# Swap by swap: a nanobody against an HxlR family regulator

The target is an HxlR family transcriptional regulator from Sporomusa ovata: MEITKCPIEITLSLISGKWTILIIRELLEAGKRFGELHKSIRPISAKILTQQLREMETNGLIERKVFSEIPPRVEYSLTPLGKSLLPIMVAMRNWGLNATSKHKTKCHYCKQCEPV

The starting nanobody, numbered sequentially rather than by an antibody scheme: EVKLVESGGGLVQPGGSLRLSCAASGSTFSLINMGWYRQTPGKQRDLVADINRDGSAGYGDSVKGRFTISRDNTKNTVYLQMNSLKPEDTAVYYCYGIDRDFNLYWGQGTQVTVSS

Here is the predicted structure of the unmutated complex.
């Protein structure tokens, strides 16, 4: 059976959620623990963050690392596949900025109308 | 605003080594990822290596095992150690940086030539 999805649709399915892009941004800076991500991405609930991290791990965009400490430290980080999305995100940002310039919006995408 | 300046390019024989530097100035704390692309005439830029703020690095397949990217946060400088150079590595090498808003900054480029 031939794959019927456009490759663009595959990409969209991986990055379409608001939280996915924000999680990638945080993990591009550094590997982070669950609590650090939850604090940085307001007002995401712990339940939603858990679901998003699980989905992203299943899709191969992030990995979960356990460091040998007492107690063990668990961090999330981007995989090489996750990092490969960066050129796409830059292009989407630039297109979005150009598309909104006629409307004089003040929404800086990656600070995006962040919840106050 | 971020300004990037590359240095360290030059002529080297096959099998030789070079170390490229990329000095960042301005709002450098905002950069979450930096790295190197290279370009041969008439072709698009190819990703060579990237490094996150925490020092996590990635490499293109053609340079893996031969090149090492590193970051010195005290000097706001990113380095590309290039070993076992081949004629195919001949290109203009461009430093880039990305901030948390996914603004992309480019350096001016530095020529690397590998020939006998």

Every structure and outcome here comes from computer prediction, and none was measured in a lab.

## 1. What do D50G and R100T do together?

This variant scores far below the starting design. The binder's D50, in CDR2, forms a salt bridge with target K83, while R100, in CDR3, pairs with target E26 and E29. Glycine and threonine carry no charge, and with them the nanobody has no reliable predicted placement. Losing those bridges is a plausible cause, though the blame can't be divided between the swaps.

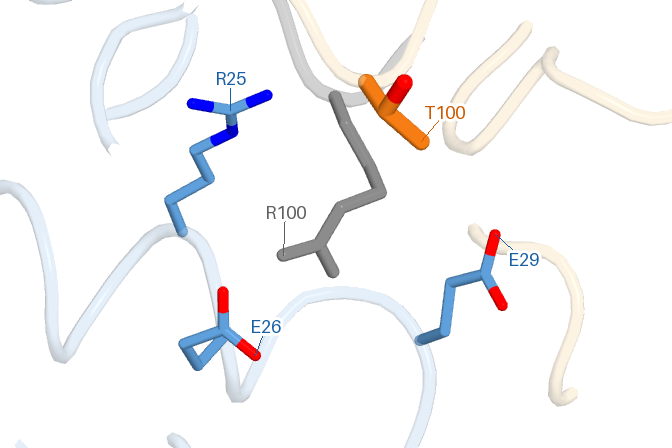
R100T beside target R25, E26 and E29, with the old side chain in gray, the new one in orange and target residues in blue. Only one of the repeated predictions is pictured each time, with dashes for its possible hydrogen bonds; the description keeps to bonds found in a majority of the models.

## 2. How does N52Y fare in CDR2?

It scores above the start and becomes the running best. Asparagine touches only target L28, hydrogen-bonding to its backbone. Tyrosine lies against L28, K83 and L86 and bonds to the backbone of K83 instead. The ring probably suits this patch of leucines and lysine's greasy stem.

Its neighbors adjust too. Binder D54 gains a salt bridge and S56 a hydrogen bond to target K83, while binder N33 moves from L28 to L86 and R53 loses its bridge to E29.

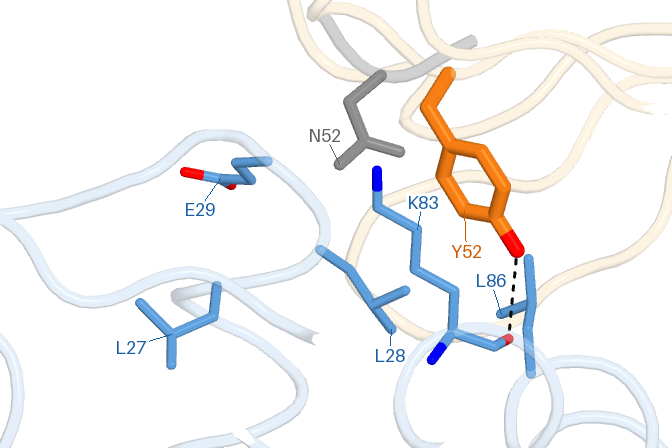
N52Y with target L28, K83 and L86.

## 3. What happens with I32V and Y52T?

The pair lands far below the running best. In CDR1, valine keeps isoleucine's contact with target L28 and adds E29. Threonine at 52, however, only grazes the target. The bridge from binder D54 to K83 goes, and binder I98 and F102 both leave L86. The missing ring is the likelier culprit, although the swaps are not tested apart here.

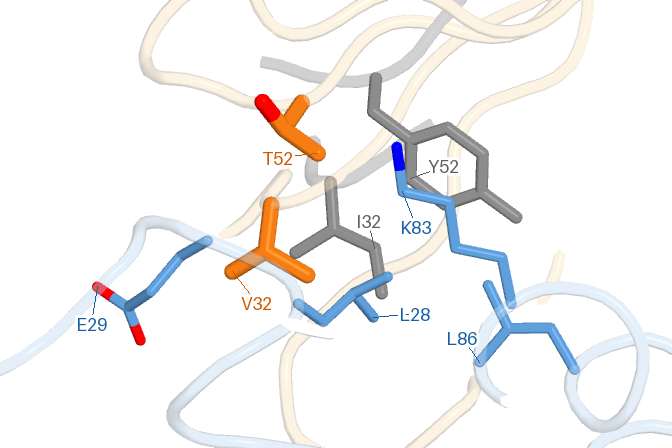
Y52T and I32V with target L28, E29, K83 and L86.

## 4. Where does F102L leave the design?

F102L scores below the running best. This CDR3 phenylalanine nestles among target R25, L28, L86, M89, V90, R93 and C110, whereas leucine holds on to M89 alone. It is still hydrophobic, but apparently too small to span the pocket.

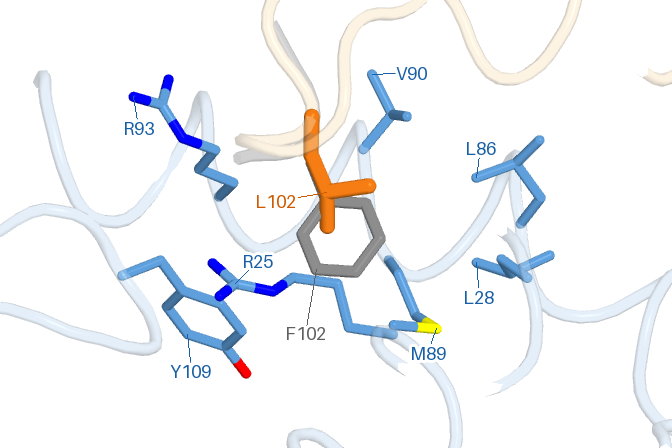
F102L among target R25, L28, L86, M89, V90 and R93.

## 5. And F102M, at the same spot?

Methionine scores far below the running best. It keeps much of the ring's company, trading target M89 and C110 for Y109, while binder R100 loses its bridge to E26. The contacts don't explain why it fares worse than leucine, but both results suggest that the pocket prefers a flat, rigid ring.

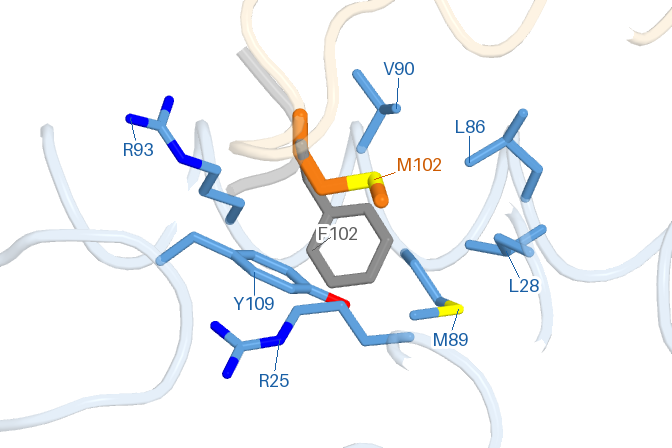
F102M among target R25, L28, L86, M89, R93 and Y109.

## 6. What does N103Y change?

It scores level with the running best, so asparagine stays. Both residues hydrogen-bond from CDR3 to target R93, and tyrosine also rests against that arginine. The extra contact brings no evident benefit.

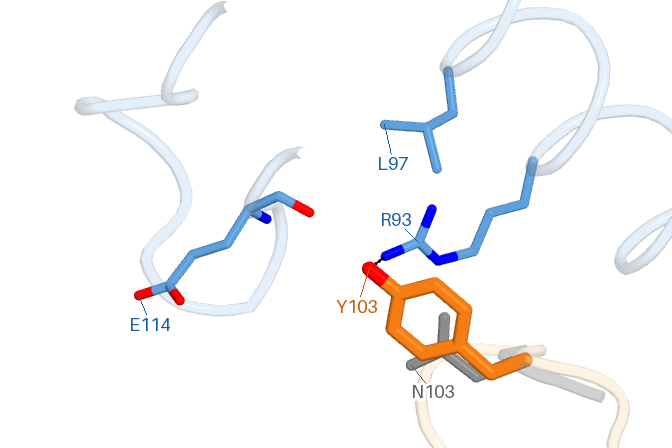
N103Y near target R93 and L97.

## 7. How does D54Q compare?

This swap scores below the running best. Aspartate in CDR2 pairs with the positive charge of target K83, while the neutral glutamine leans on target A30 instead. That modest contact seems a poor exchange for a salt bridge.

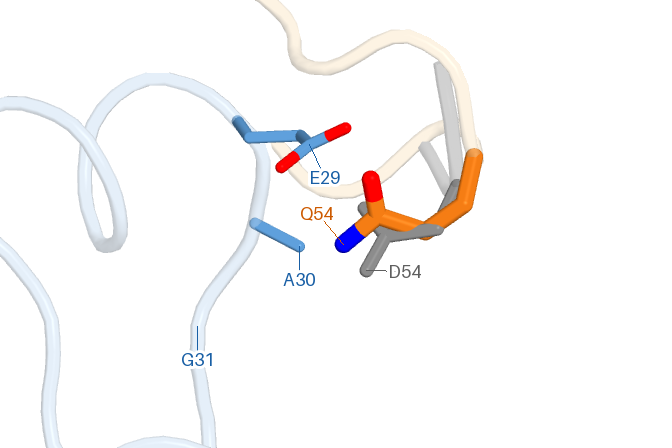
D54Q near target E29, A30 and G31, with the old binder laid onto the new pose.

## 8. What comes of N103D?

The variant scores about the same as the running best and is not kept. The hydrogen bond to target R93 becomes a salt bridge, which looks attractive on paper. Perhaps the cost of drawing charged groups out of water cancels the gain.

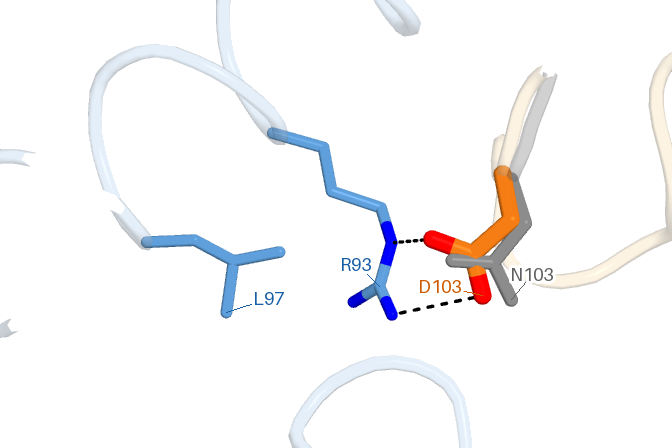
N103D near target R93 and L97.

## 9. What is the effect of Y52I?

Isoleucine scores below the running best. It touches target L28 and A30 but gives up tyrosine's contacts with K83 and L86. Binder D54 and S56 let go of K83, which pairs with D50 instead, and binder D101 loses a salt bridge to target R25. Hydrophobicity alone seems insufficient without the reach of a ring.

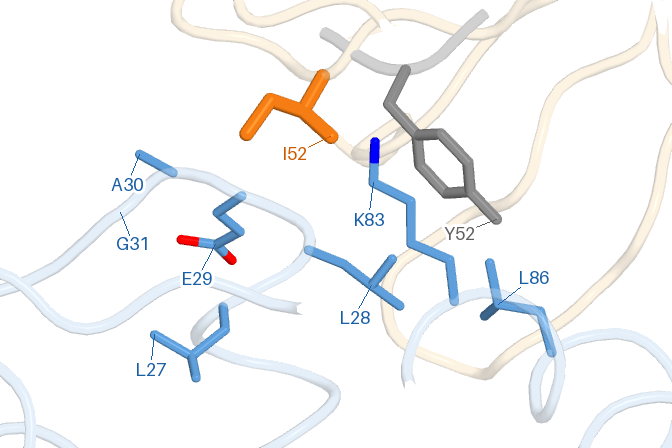
Y52I with target L28, A30, K83 and L86.

## 10. How do I32V and R53H work out?

Together they score above the running best, and both carry forward. Valine sits on target L28 just as isoleucine does. In CDR2, arginine only brushes target E29, whereas the more compact histidine hydrogen-bonds to its backbone. That bond may explain the gain, but neither swap is tested alone.

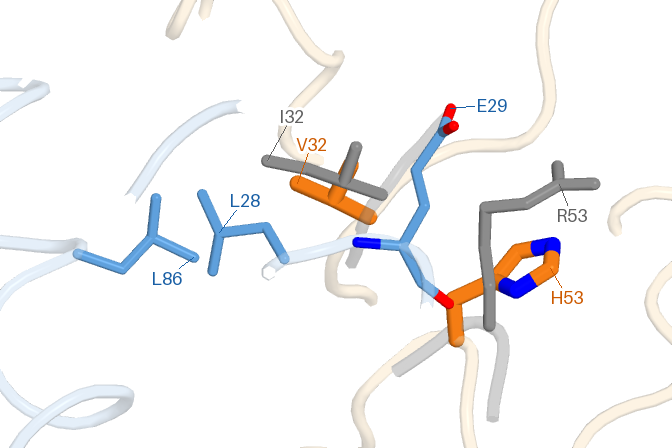
I32V and R53H with target L28, E29 and L86.

## 11. What about Y52F with N103V?

This variant scores above the running best and takes its place. Phenylalanine still covers target L28, K83 and L86, without tyrosine's hydrogen bond to the K83 backbone. Valine replaces a hydrogen bond to target R93 with simple packing, and binder R100 loses its bridge to E29.

The contacts don't account for the improvement, and neither swap can claim it. They do suggest that position 52 depends on the ring more than the hydroxyl.

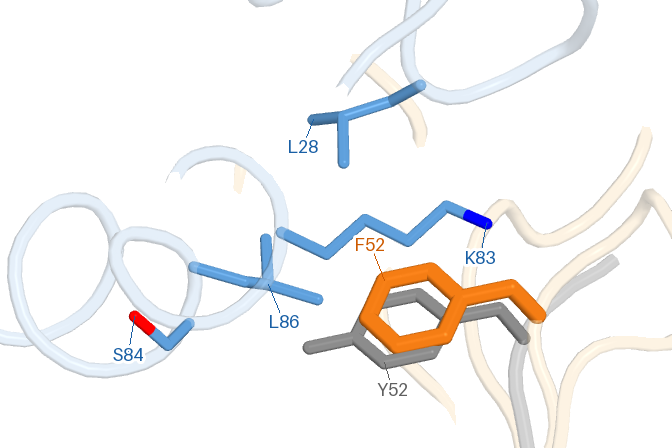
Y52F with target L28, K83 and L86.

## 12. What follows from R100G and V103P?

The result scores far below the running best, with no dependable predicted pose. Glycine removes the side chain that bridges to target E26, and proline replaces the valine lying against R93. One loosens a backbone and the other constrains it, so either could also reshape CDR3.

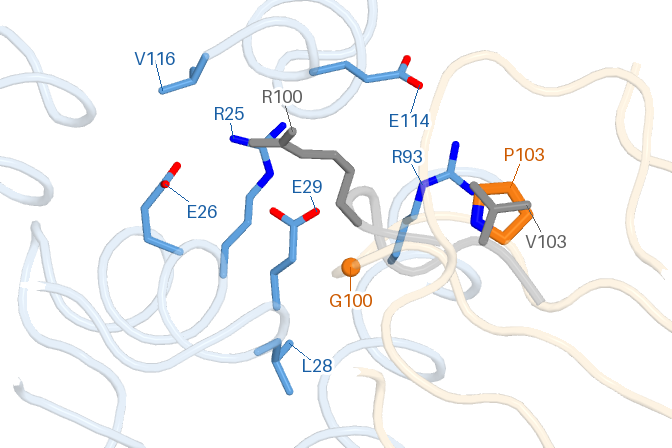
R100G and V103P near target R25, E26 and R93, with the variant laid onto the earlier design's pose.

## 13. How do F52E and H53Y fare?

These swaps score far below the running best. Glutamate finds no lasting contact where the ring covered target L28, K83 and L86, and tyrosine merely skims E29, losing histidine's backbone bond. Binder S56 also releases K83. A charge probably suits this greasy patch poorly, even with a lysine nearby, though either swap may contribute.

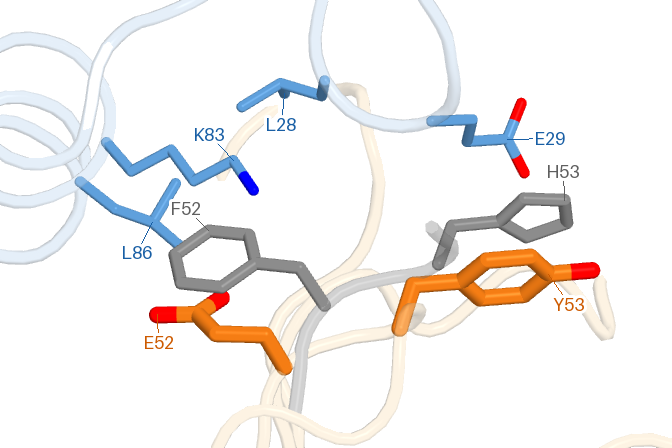
F52E and H53Y with target L28, E29, K83 and L86.

## 14. What difference does D101N make?

It scores on a par with the running best, and aspartate stays. This CDR3 position loses its salt bridge to target R25 and trades contact with C110 for Q112, while its backbone bond to R93 survives. The charge here appears dispensable.

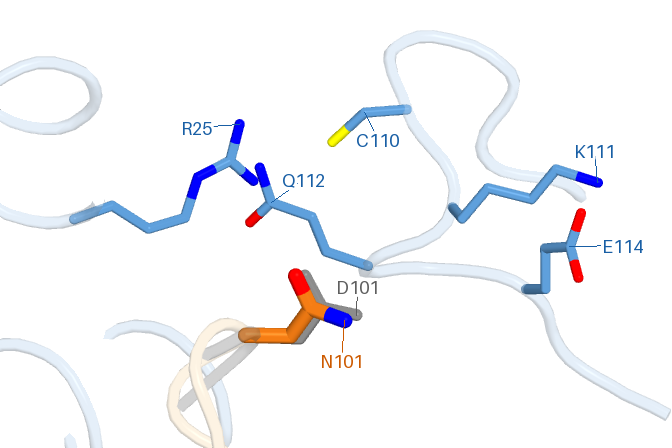
D101N near target R25, C110 and Q112.

## 15. What does F52A do?

Alanine scores far below the running best. Its methyl group hardly reaches target L28 and E29, and the nanobody shifts position. Binder H53 comes away from E29 and N33 from L86, while D50 pairs with K83. As a lone swap, this is good evidence that the ring helps seat CDR2.

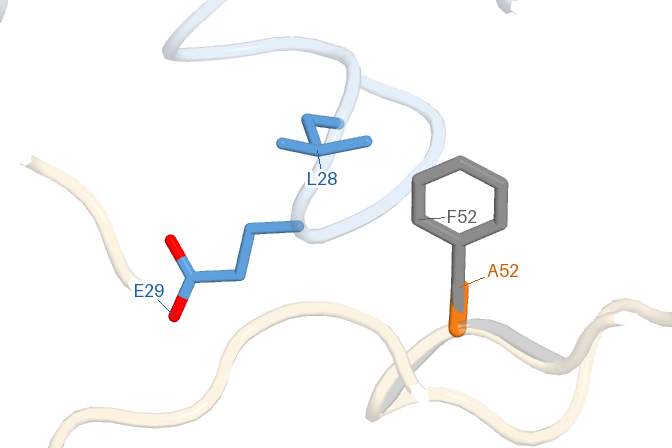
F52A near target L28 and E29, with the old binder laid onto the new pose.

## 16. Where do F29T and R100Y land?

They score below the running best. Binder position 29, in CDR1, makes no consistent target contact with either residue. Tyrosine at 100 keeps the backbone bond to target R25 and lies against L28 and E29, but cannot form the salt bridge to E26. Binder H53 also loses E29. The lost bridge may outweigh any relief from having arginine near the like-charged R25, though an indirect effect of F29T remains possible.

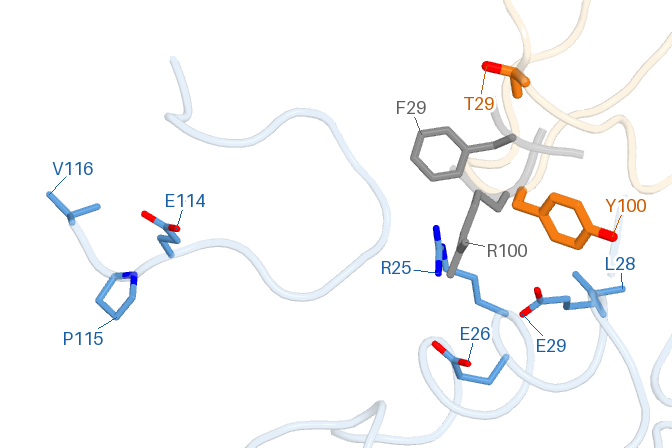
R100Y and F29T with target R25, E26, L28 and E29.

## 17. What happens with S56G and I98S?

This variant scores far below the running best. Glycine drops the hydrogen bond from CDR2 to target K83. In CDR3, isoleucine covers target L86 and V90, whereas the small, polar serine scarcely meets L86. Binder F52 also slips off L28. Thinner hydrophobic packing is a likely factor, but the two effects can't be separated.

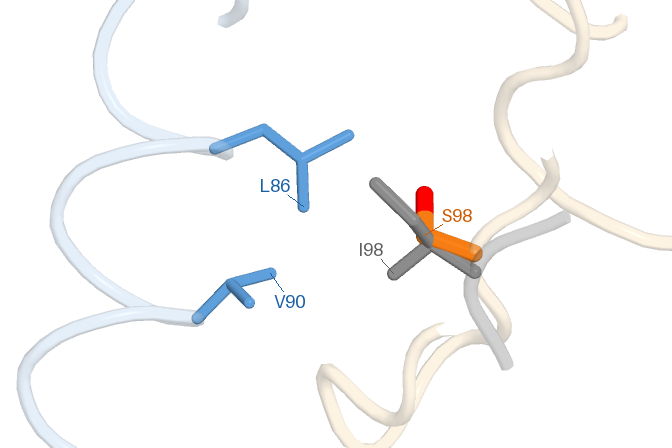
I98S with target L86 and V90.

## What does this target want from a binder?

The overall best is variant 11, which carries I32V, N52F, R53H and N103V and scores far above the start, with a confidently predicted interface: EVKLVESGGGLVQPGGSLRLSCAASGSTFSLVNMGWYRQTPGKQRDLVADIFHDGSAGYGDSVKGRFTISRDNTKNTVYLQMNSLKPEDTAVYYCYGIDRDFVLYWGQGTQVTVSS

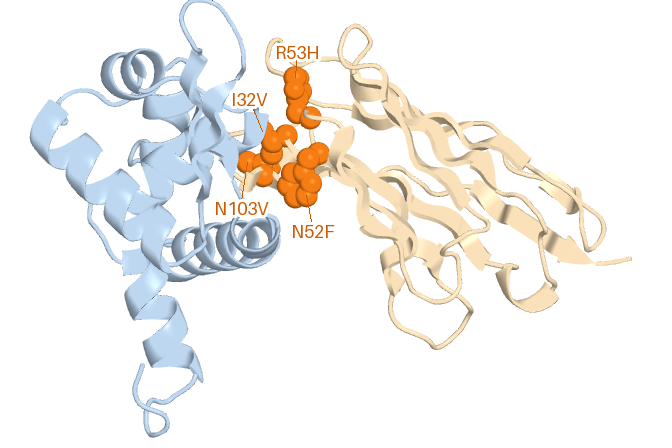
The final complex, with the target in pale blue, the binder in pale orange and side chains that differ from the start as orange spheres.

The predictions favor aromatic rings at binder positions 52 and 102. Phenylalanine or tyrosine at 52 covers target L28, K83 and L86, while F102 fills the pocket lined by I21, R25, L28, L86, M89, V90 and R93. Binder V32 and I98 extend this hydrophobic surface.

Around it, they favor an acidic D54 facing target K83. Paired swaps give less direct support for S56 bonding to K83, H53 bonding to the backbone of E29, and a basic R100 opposite E26. Binder positions 101 and 103 are more forgiving, and a salt bridge at either makes little predicted difference.

The things to avoid are non-aromatic replacements at 52 or 102, even hydrophobic ones, and removing the charge at 54. Every variant that replaces R100 or shrinks I98 also scores lower, though each includes a second swap.